The target is the putative N-acetyltransferase YsnE from Planctomycetia.

Target sequence: MSPGSVSIRTVGDGDEDSLRQVRELIRSFAAEYDACCGAVFAAQGLDAELAGLPGRYAGPSGCLLLASDGRLPAGCGAFRDLGDGTCEMKRLYVAPSHRGTGLGRRLALALIAAADHAGYRRMVLDSIPEMADAVSLYRRLGFRDATPYWDHPAGHAIFMAMDLGGEHESDRPGVEPAR

Starting minibinder sequence: MSATLMQQVIVNYLENKGDKKLKKEVIKKWNKLMKKHGLPPYDEDKEPYLVDEKDEKIYRKEIIKFLKKHGIKLFR

This is the structural model for those sequences.
Amino acid sequence: MSPGSVSIRTVGDGDEDSLRQVRELIRSFAAEYDACCGAVFAAQGLDAELAGLPGRYAGPSGCLLLASDGRLPAGCGAFRDLGDGTCEMKRLYVAPSHRGTGLGRRLALALIAAADHAGYRRMVLDSIPEMADAVSLYRRLGFRDATPYWDHPAGHAIFMAMDLGGEHESDRPGVEPAR
Amino acid sequence: MSATLMQQVIVNYLENKGDKKLKKEVIKKWNKLMKKHGLPPYDEDKEPYLVDEKDEKIYRKEIIKFLKKHGIKLFR
């Protein structure tokens, strides 16, 4: 796959073709893990979430990304506001045709950058061991195990977190750190 | 966010914008900075890590200086 052949962009209200493609990707994600996670997706209200996209992922407090290879949807990812300077990464998915190309990393780093730019101090996520490639990616990006932030229906859920701005001792007021 | 993760975010940002020239330039700067502190060259696949606290501050200042020089709006 050629470098730069896959583009990543923000999807917002009114972009119905892109929203349709995001729904397709997230349904494929849910179908892939239905056996281990169908009850989790139902508990999260996935159908209502998809019907209402971008919903809580809408800017400026959220973010919804679509990766495209020409007109072909290749991946997606999002974050949403949880309050108190914390956001939650969700729905990070790469279509099977684009796995092993670094696209998941590109999406995750773009979400981290967007969350930092929006002023979040902390990013959290949950996952399950069955999503081994995603969990491995999160660890390589510096996410660390964290205490649960919600009562997860899967008793073996993995919770992880990353500090986004807590290490900055910049004394320049109005340094929107790289924003 | 560690300075080494900030480096990865910047390189990824430039890749996603298609700015191949500046991406190449920034990787050269990261390699020079890392060599000055006795660290391995920049590797986008390596897990981010913290260097000594004093060096982290120096690294962060050099990163911010680079971003300002090139008008890149990253990190709050």

Every structure and every effect on binding described here is predicted by computation, not measured.

## Round 1: N16V

With N16V, the design ranks about the same, so the starting sequence remains the current lead. In the binder's first helix, Asn16 rests against the target's Ile8 and hydrogen-bonds to its Arg106. Valine keeps only the Ile8 contact. The binder also shifts, gaining contacts through its Tyr13 and Glu15 while losing others at Leu5, Asn12 and Pro48, and these changes may cancel out.

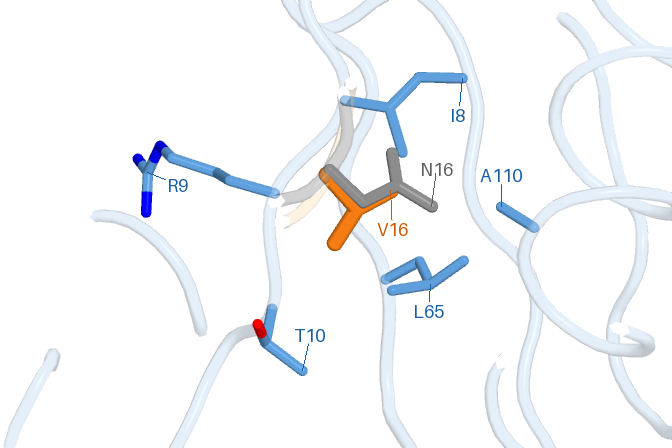
N16V near target Ile8, Arg9 and Ala110, with the old binder overlaid on the new pose, the old side chain gray, the new one orange and target residues blue. Dashes in these pictures mark polar contacts in a single prediction; the text follows the consensus of the predictions, so the two can differ.

## Round 2: N16S

N16S ranks far worse. No reliable complex is predicted, so there are no new contacts to inspect. Serine is smaller than asparagine and less hydrophobic than valine, and may neither reach the target's Arg106 nor cover its Ile8.

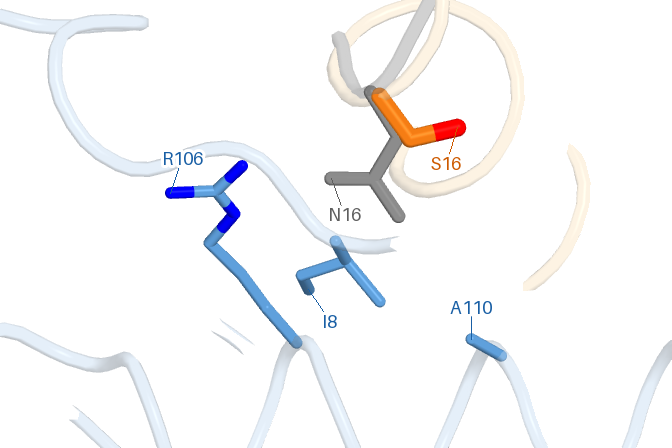
N16S overlaid on the earlier pose, beside target Ile8, Arg106 and Ala110.

## Round 3: N12H

The swap N12H ranks worse than the current lead. One helical turn from position 16, the binder's Asn12 lies against target Arg106 and Leu109 and hydrogen-bonds to the Arg106 backbone. With histidine, the binder's placement becomes uncertain, perhaps because a rigid ring fits poorly where the small amide sits.

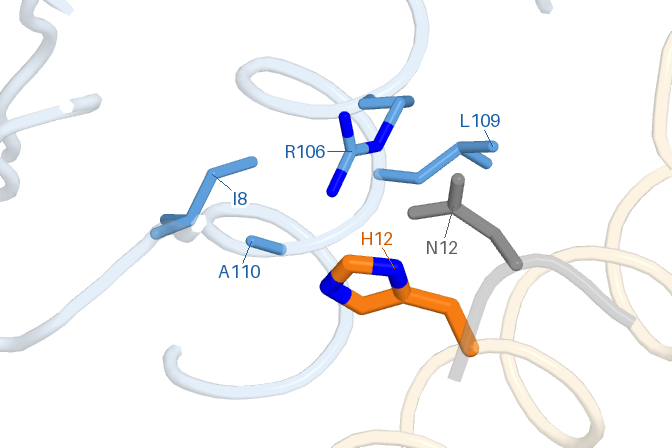
N12H among target Ile8, Arg106, Leu109 and Ala110.

## Round 4: V9F

V9F gives a design that ranks far worse. Val9, on the same face of the binder's helix, touches the target's Ala113. The phenylalanine variant has no dependable pose. A facing alanine lets two helices approach closely, which probably leaves little room for an aromatic ring.

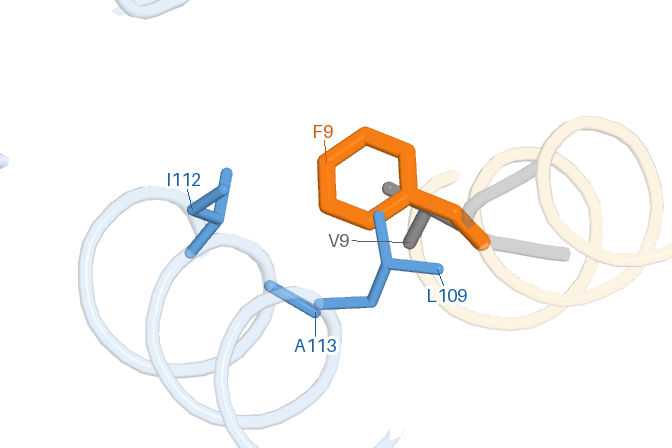
V9F facing target Leu109, Ile112 and Ala113.

## Round 5: R76F

At the binder's last residue, R76F ranks worse. Arg76 uses its backbone to hydrogen-bond to the target's Asp116, and the variant cannot be placed with confidence. Phenylalanine has the same backbone atoms, so that contact alone does not explain the result.

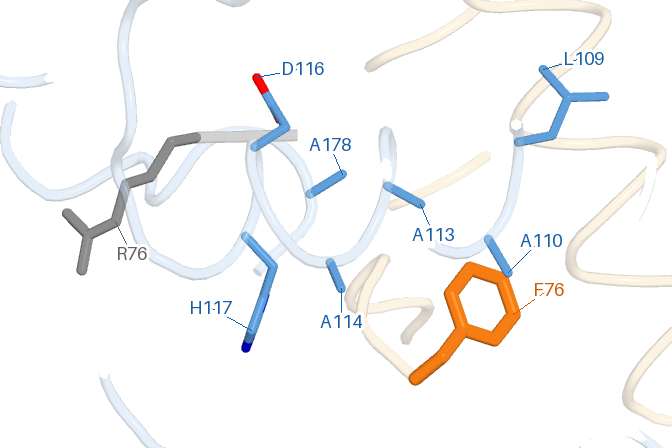
R76F overlaid on the earlier pose, with target Ala113, Asp116 and His117.

## Round 6: N12L

N12L ranks far worse. Leucine is close to asparagine in size, but its side chain cannot hydrogen-bond to the backbone of target Arg106, and no trustworthy pose emerges. Together with the histidine result, this suggests that binder position 12 needs both polarity and a suitable shape.

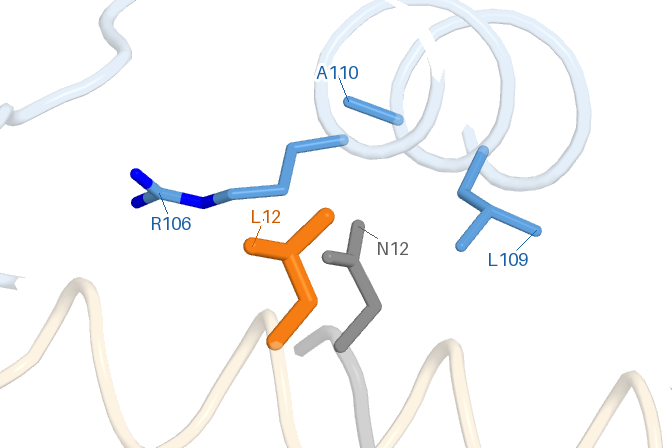
N12L beside target Arg106, Leu109 and Ala110.

## Round 7: P48E

P48E ranks far better and becomes the current lead. In a binder loop, Pro48 leans on the target's Leu141, whereas glutamate forms a salt bridge with the target's Arg144, and the pose shifts. An acid plausibly suits this arginine-bearing stretch of the target. Removing proline also frees the loop's backbone, which may contribute.

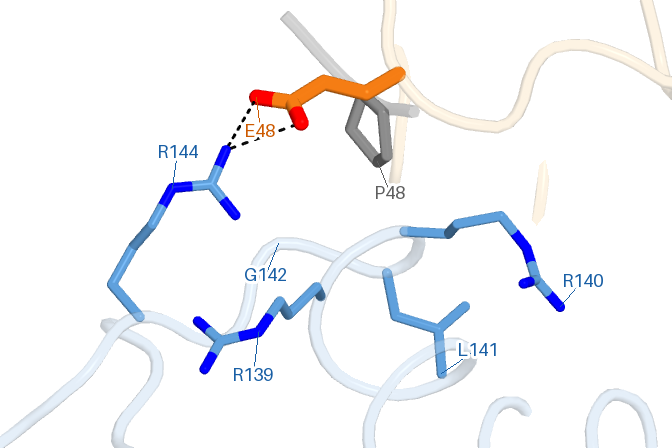
P48E near target Arg140, Leu141 and Arg144.

## Round 8: E48A

Trimming the new side chain with E48A ranks worse, so Glu48 stays. Alanine loses the salt bridge to target Arg144 and only grazes Arg140, while the binder's Met1 parts from target Leu164. Alanine also lacks proline's backbone constraint, so the glutamate side chain itself appears to matter.

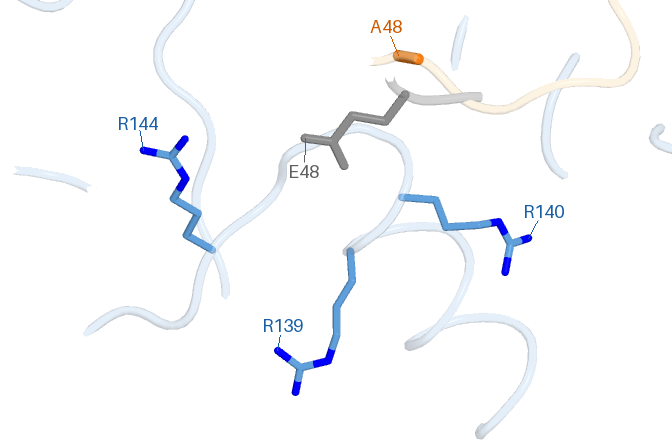
E48A with target Arg139, Arg140 and Arg144.

## Round 9: N16V

Made alongside Glu48, N16V ranks better and is carried forward. In this background, the binder's Asn16 only hydrogen-bonds to target Arg106, and valine trades that bond for a hydrophobic contact with target Ile8.

The pose shifts too. Binder Tyr13 meets target Ala113 and hydrogen-bonds to His117, and binder Asn12 reaches target Ala110 but gives up its bond to the Arg106 backbone. The binder's Met1 and Leu5 leave target Leu164 and Met162. A swap that is neutral in round 1 may help here because the Ile8 contact is now a gain: the value of a swap depends on the design that receives it.

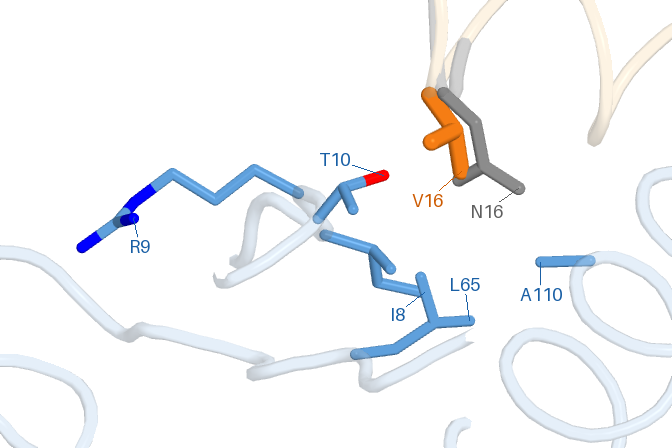
N16V near target Ile8, Arg9 and Ala110, with the old binder overlaid on the new pose.

## Round 10: Y13M

Y13M ranks far worse than the current lead. Methionine still lies against the target's Ala113 and His117, but the tyrosine's hydrogen bond to His117 is gone, and binder Asn12 loses touch with target Ala110. Hydrophobic contact alone seems insufficient at this helix position, where tyrosine offers both a flat ring and a hydroxyl.

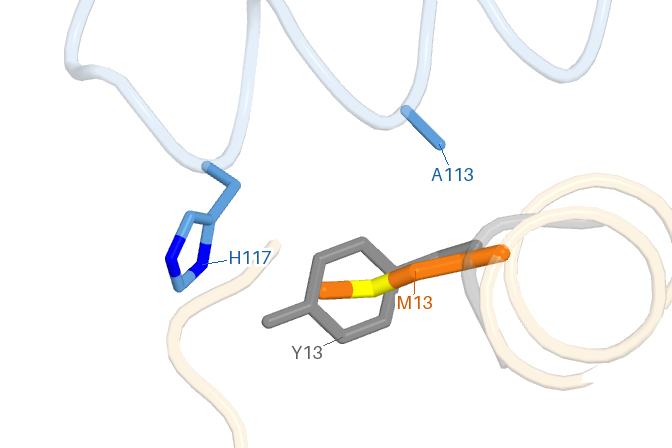
Y13M against target Ala113 and His117.

## Round 11: N12E

With N12E the design ranks better, and the swap joins P48E + N16V in the current lead. Glutamate keeps the asparagine's contacts with target Leu109 and Ala110, and also runs along Arg106 and forms a salt bridge with it. Elsewhere, binder Glu15 gains a hydrogen bond to the backbone of target Ile8, and binder Glu44 pairs with Arg106.

A flexible stem ending in a negative charge likely suits this mix of nonpolar and basic surface. Histidine and leucine lack that charge, though their results come from an earlier design.

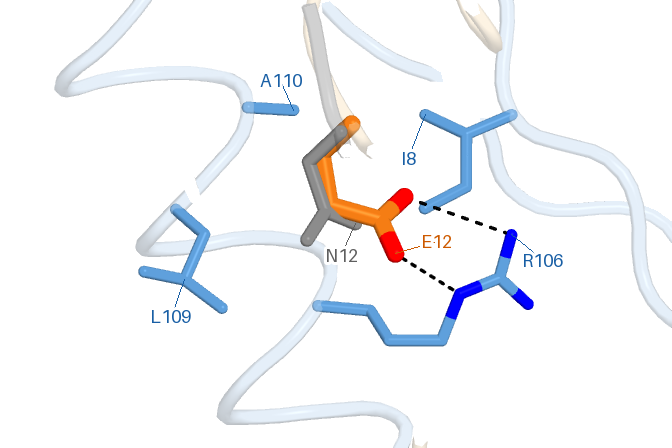
N12E among target Ile8, Arg106, Leu109 and Ala110.

## Round 12: V9F

On the updated lead, V9F again ranks far worse. The ring touches target Leu109 and Ile112 as well as Ala113, the valine's only partner. However, binder Val16 leaves target Ile8, binder Glu47 loses its salt bridge to target Arg105, and the backbone of binder Lys73 loses its bond to target His117. The extra bulk seems to buy local contact at the cost of the wider fit.

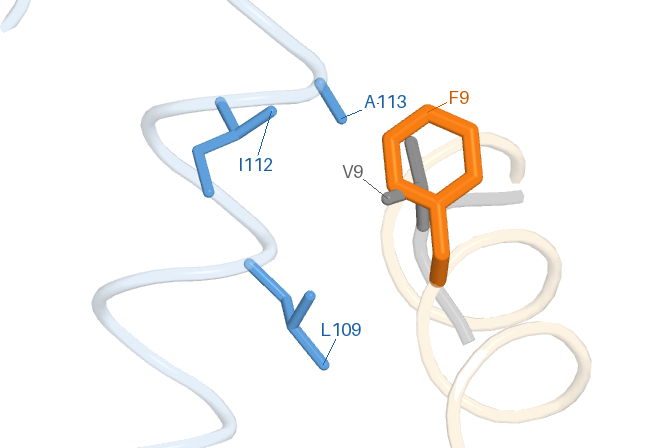
V9F beside target Leu109, Ile112 and Ala113.

## Round 13: F75K

In the binder's tail, F75K ranks far worse. The backbone of Phe75 hydrogen-bonds to target Asp116, while lysine only brushes Asp116 and Gly165. The salt bridge from binder Glu47 to target Arg105 also disappears. The aromatic side chain may hold the tail in a shape that lets its backbone bond.

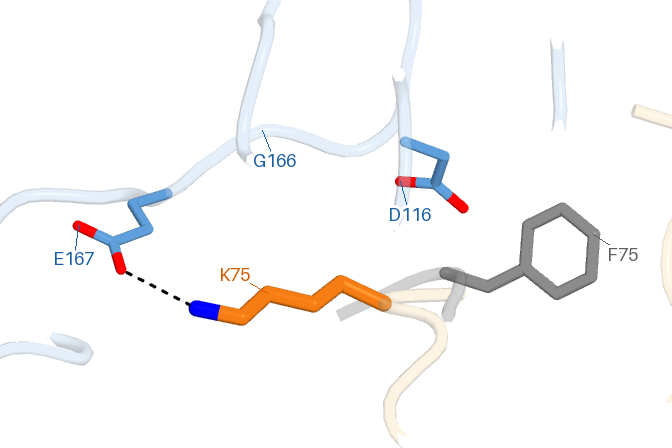
F75K near target Asp116, Gly166 and Glu167.

## Round 14: Y13Q

The swap Y13Q ranks far worse. Glutamine keeps the contact with target Ala113 but neither touches nor bonds to His117, and binder Glu15 loses its bond to the backbone of target Ile8. Since neither nonpolar methionine nor polar glutamine can stand in, tyrosine's combination of shape and hydrogen bonding probably matters.

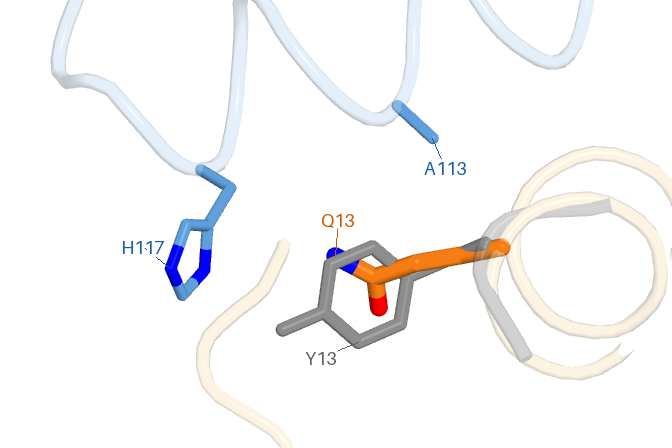
Y13Q facing target Ala113 and His117.

## Round 15: E15D

E15D leaves the ranking about the same, and the current lead keeps Glu15. The shorter acid on the binder's helix retains the salt bridge with target Arg106 but drops the bond to the Ile8 backbone. Binder Glu44 also loses its bridge to Arg106. Both lost contacts appear dispensable here.

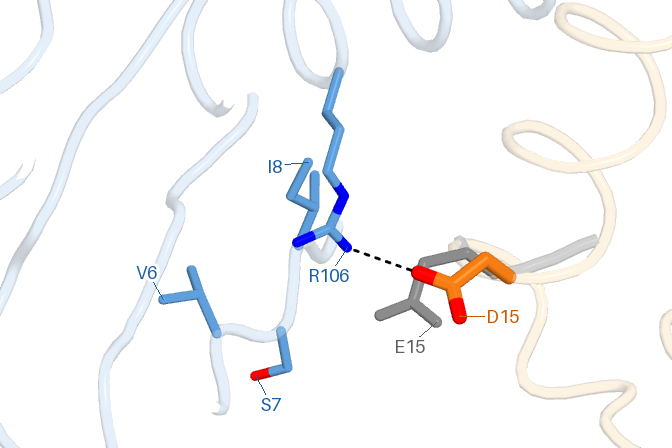
E15D with target Val6, Ser7, Ile8 and Arg106.

## Round 16: D45N

D45N ranks about level with the current lead and is not kept. The binder's loop residue Asp45 only skims target Thr101 and Gly102, and asparagine does likewise, also grazing Pro3. Binder Glu44 again loses its bridge to target Arg106 at no clear cost, perhaps because the binder's Glu12 and Glu15 already engage that arginine.

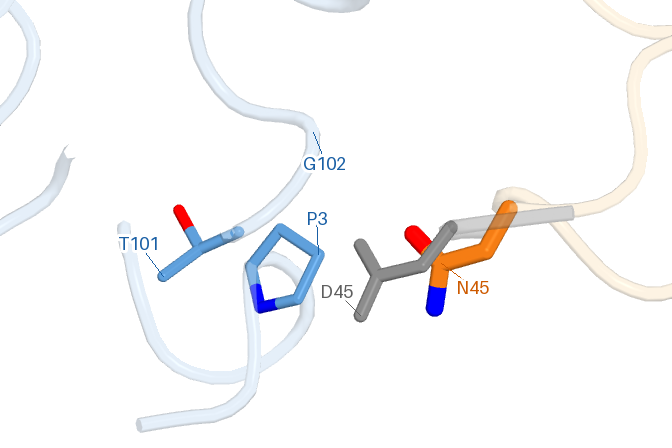
D45N near target Pro3, Thr101 and Gly102.

## The final design

The best design overall carries N12E + N16V + P48E. It ranks far better than the start, and its interface is predicted with confidence.

Final sequence: MSATLMQQVIVEYLEVKGDKKLKKEVIKKWNKLMKKHGLPPYDEDKEEYLVDEKDEKIYRKEIIKFLKKHGIKLFR

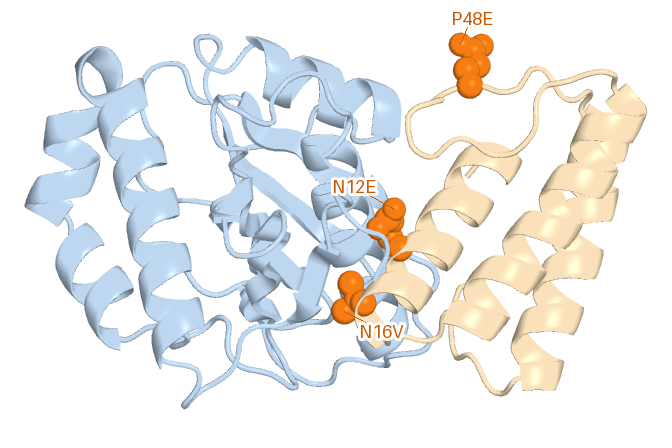
The whole final complex, with the target pale blue, the binder pale orange and the side chains of N12E + N16V + P48E as orange spheres.

## What this target wants from a binder

The predictions favor a binder helix laid along the target helix that runs from Arg105 to His117. On the binder, they favor a compact valine at position 9 opposite target Ala113, a tyrosine at 13 to cover and hydrogen-bond to target His117, and, once Glu48 is present, a valine at 16 against target Ile8. The binder's Leu5 and Gln8 add contacts, though no swap tests them.

Acids are favored near the target's arginines: binder Glu12 and Glu15 pair with Arg106, with aspartate serving about equally at 15, and binder Glu47 pairs with Arg105 and Arg140. Glutamate also ranks above proline and alanine at binder position 48, although its bridge to target Arg144 is not among the final design's contacts. The binder's tail meets target Asp116 and His117 through Leu74 and the backbones of Lys73 and Phe75.

In the binder, the predictions argue against a bulky ring at 9, histidine or leucine at 12, methionine or glutamine at 13, and serine at 16. They also disfavor lysine at 75 and phenylalanine at 76, so a residue that bonds through its backbone is not necessarily free to change.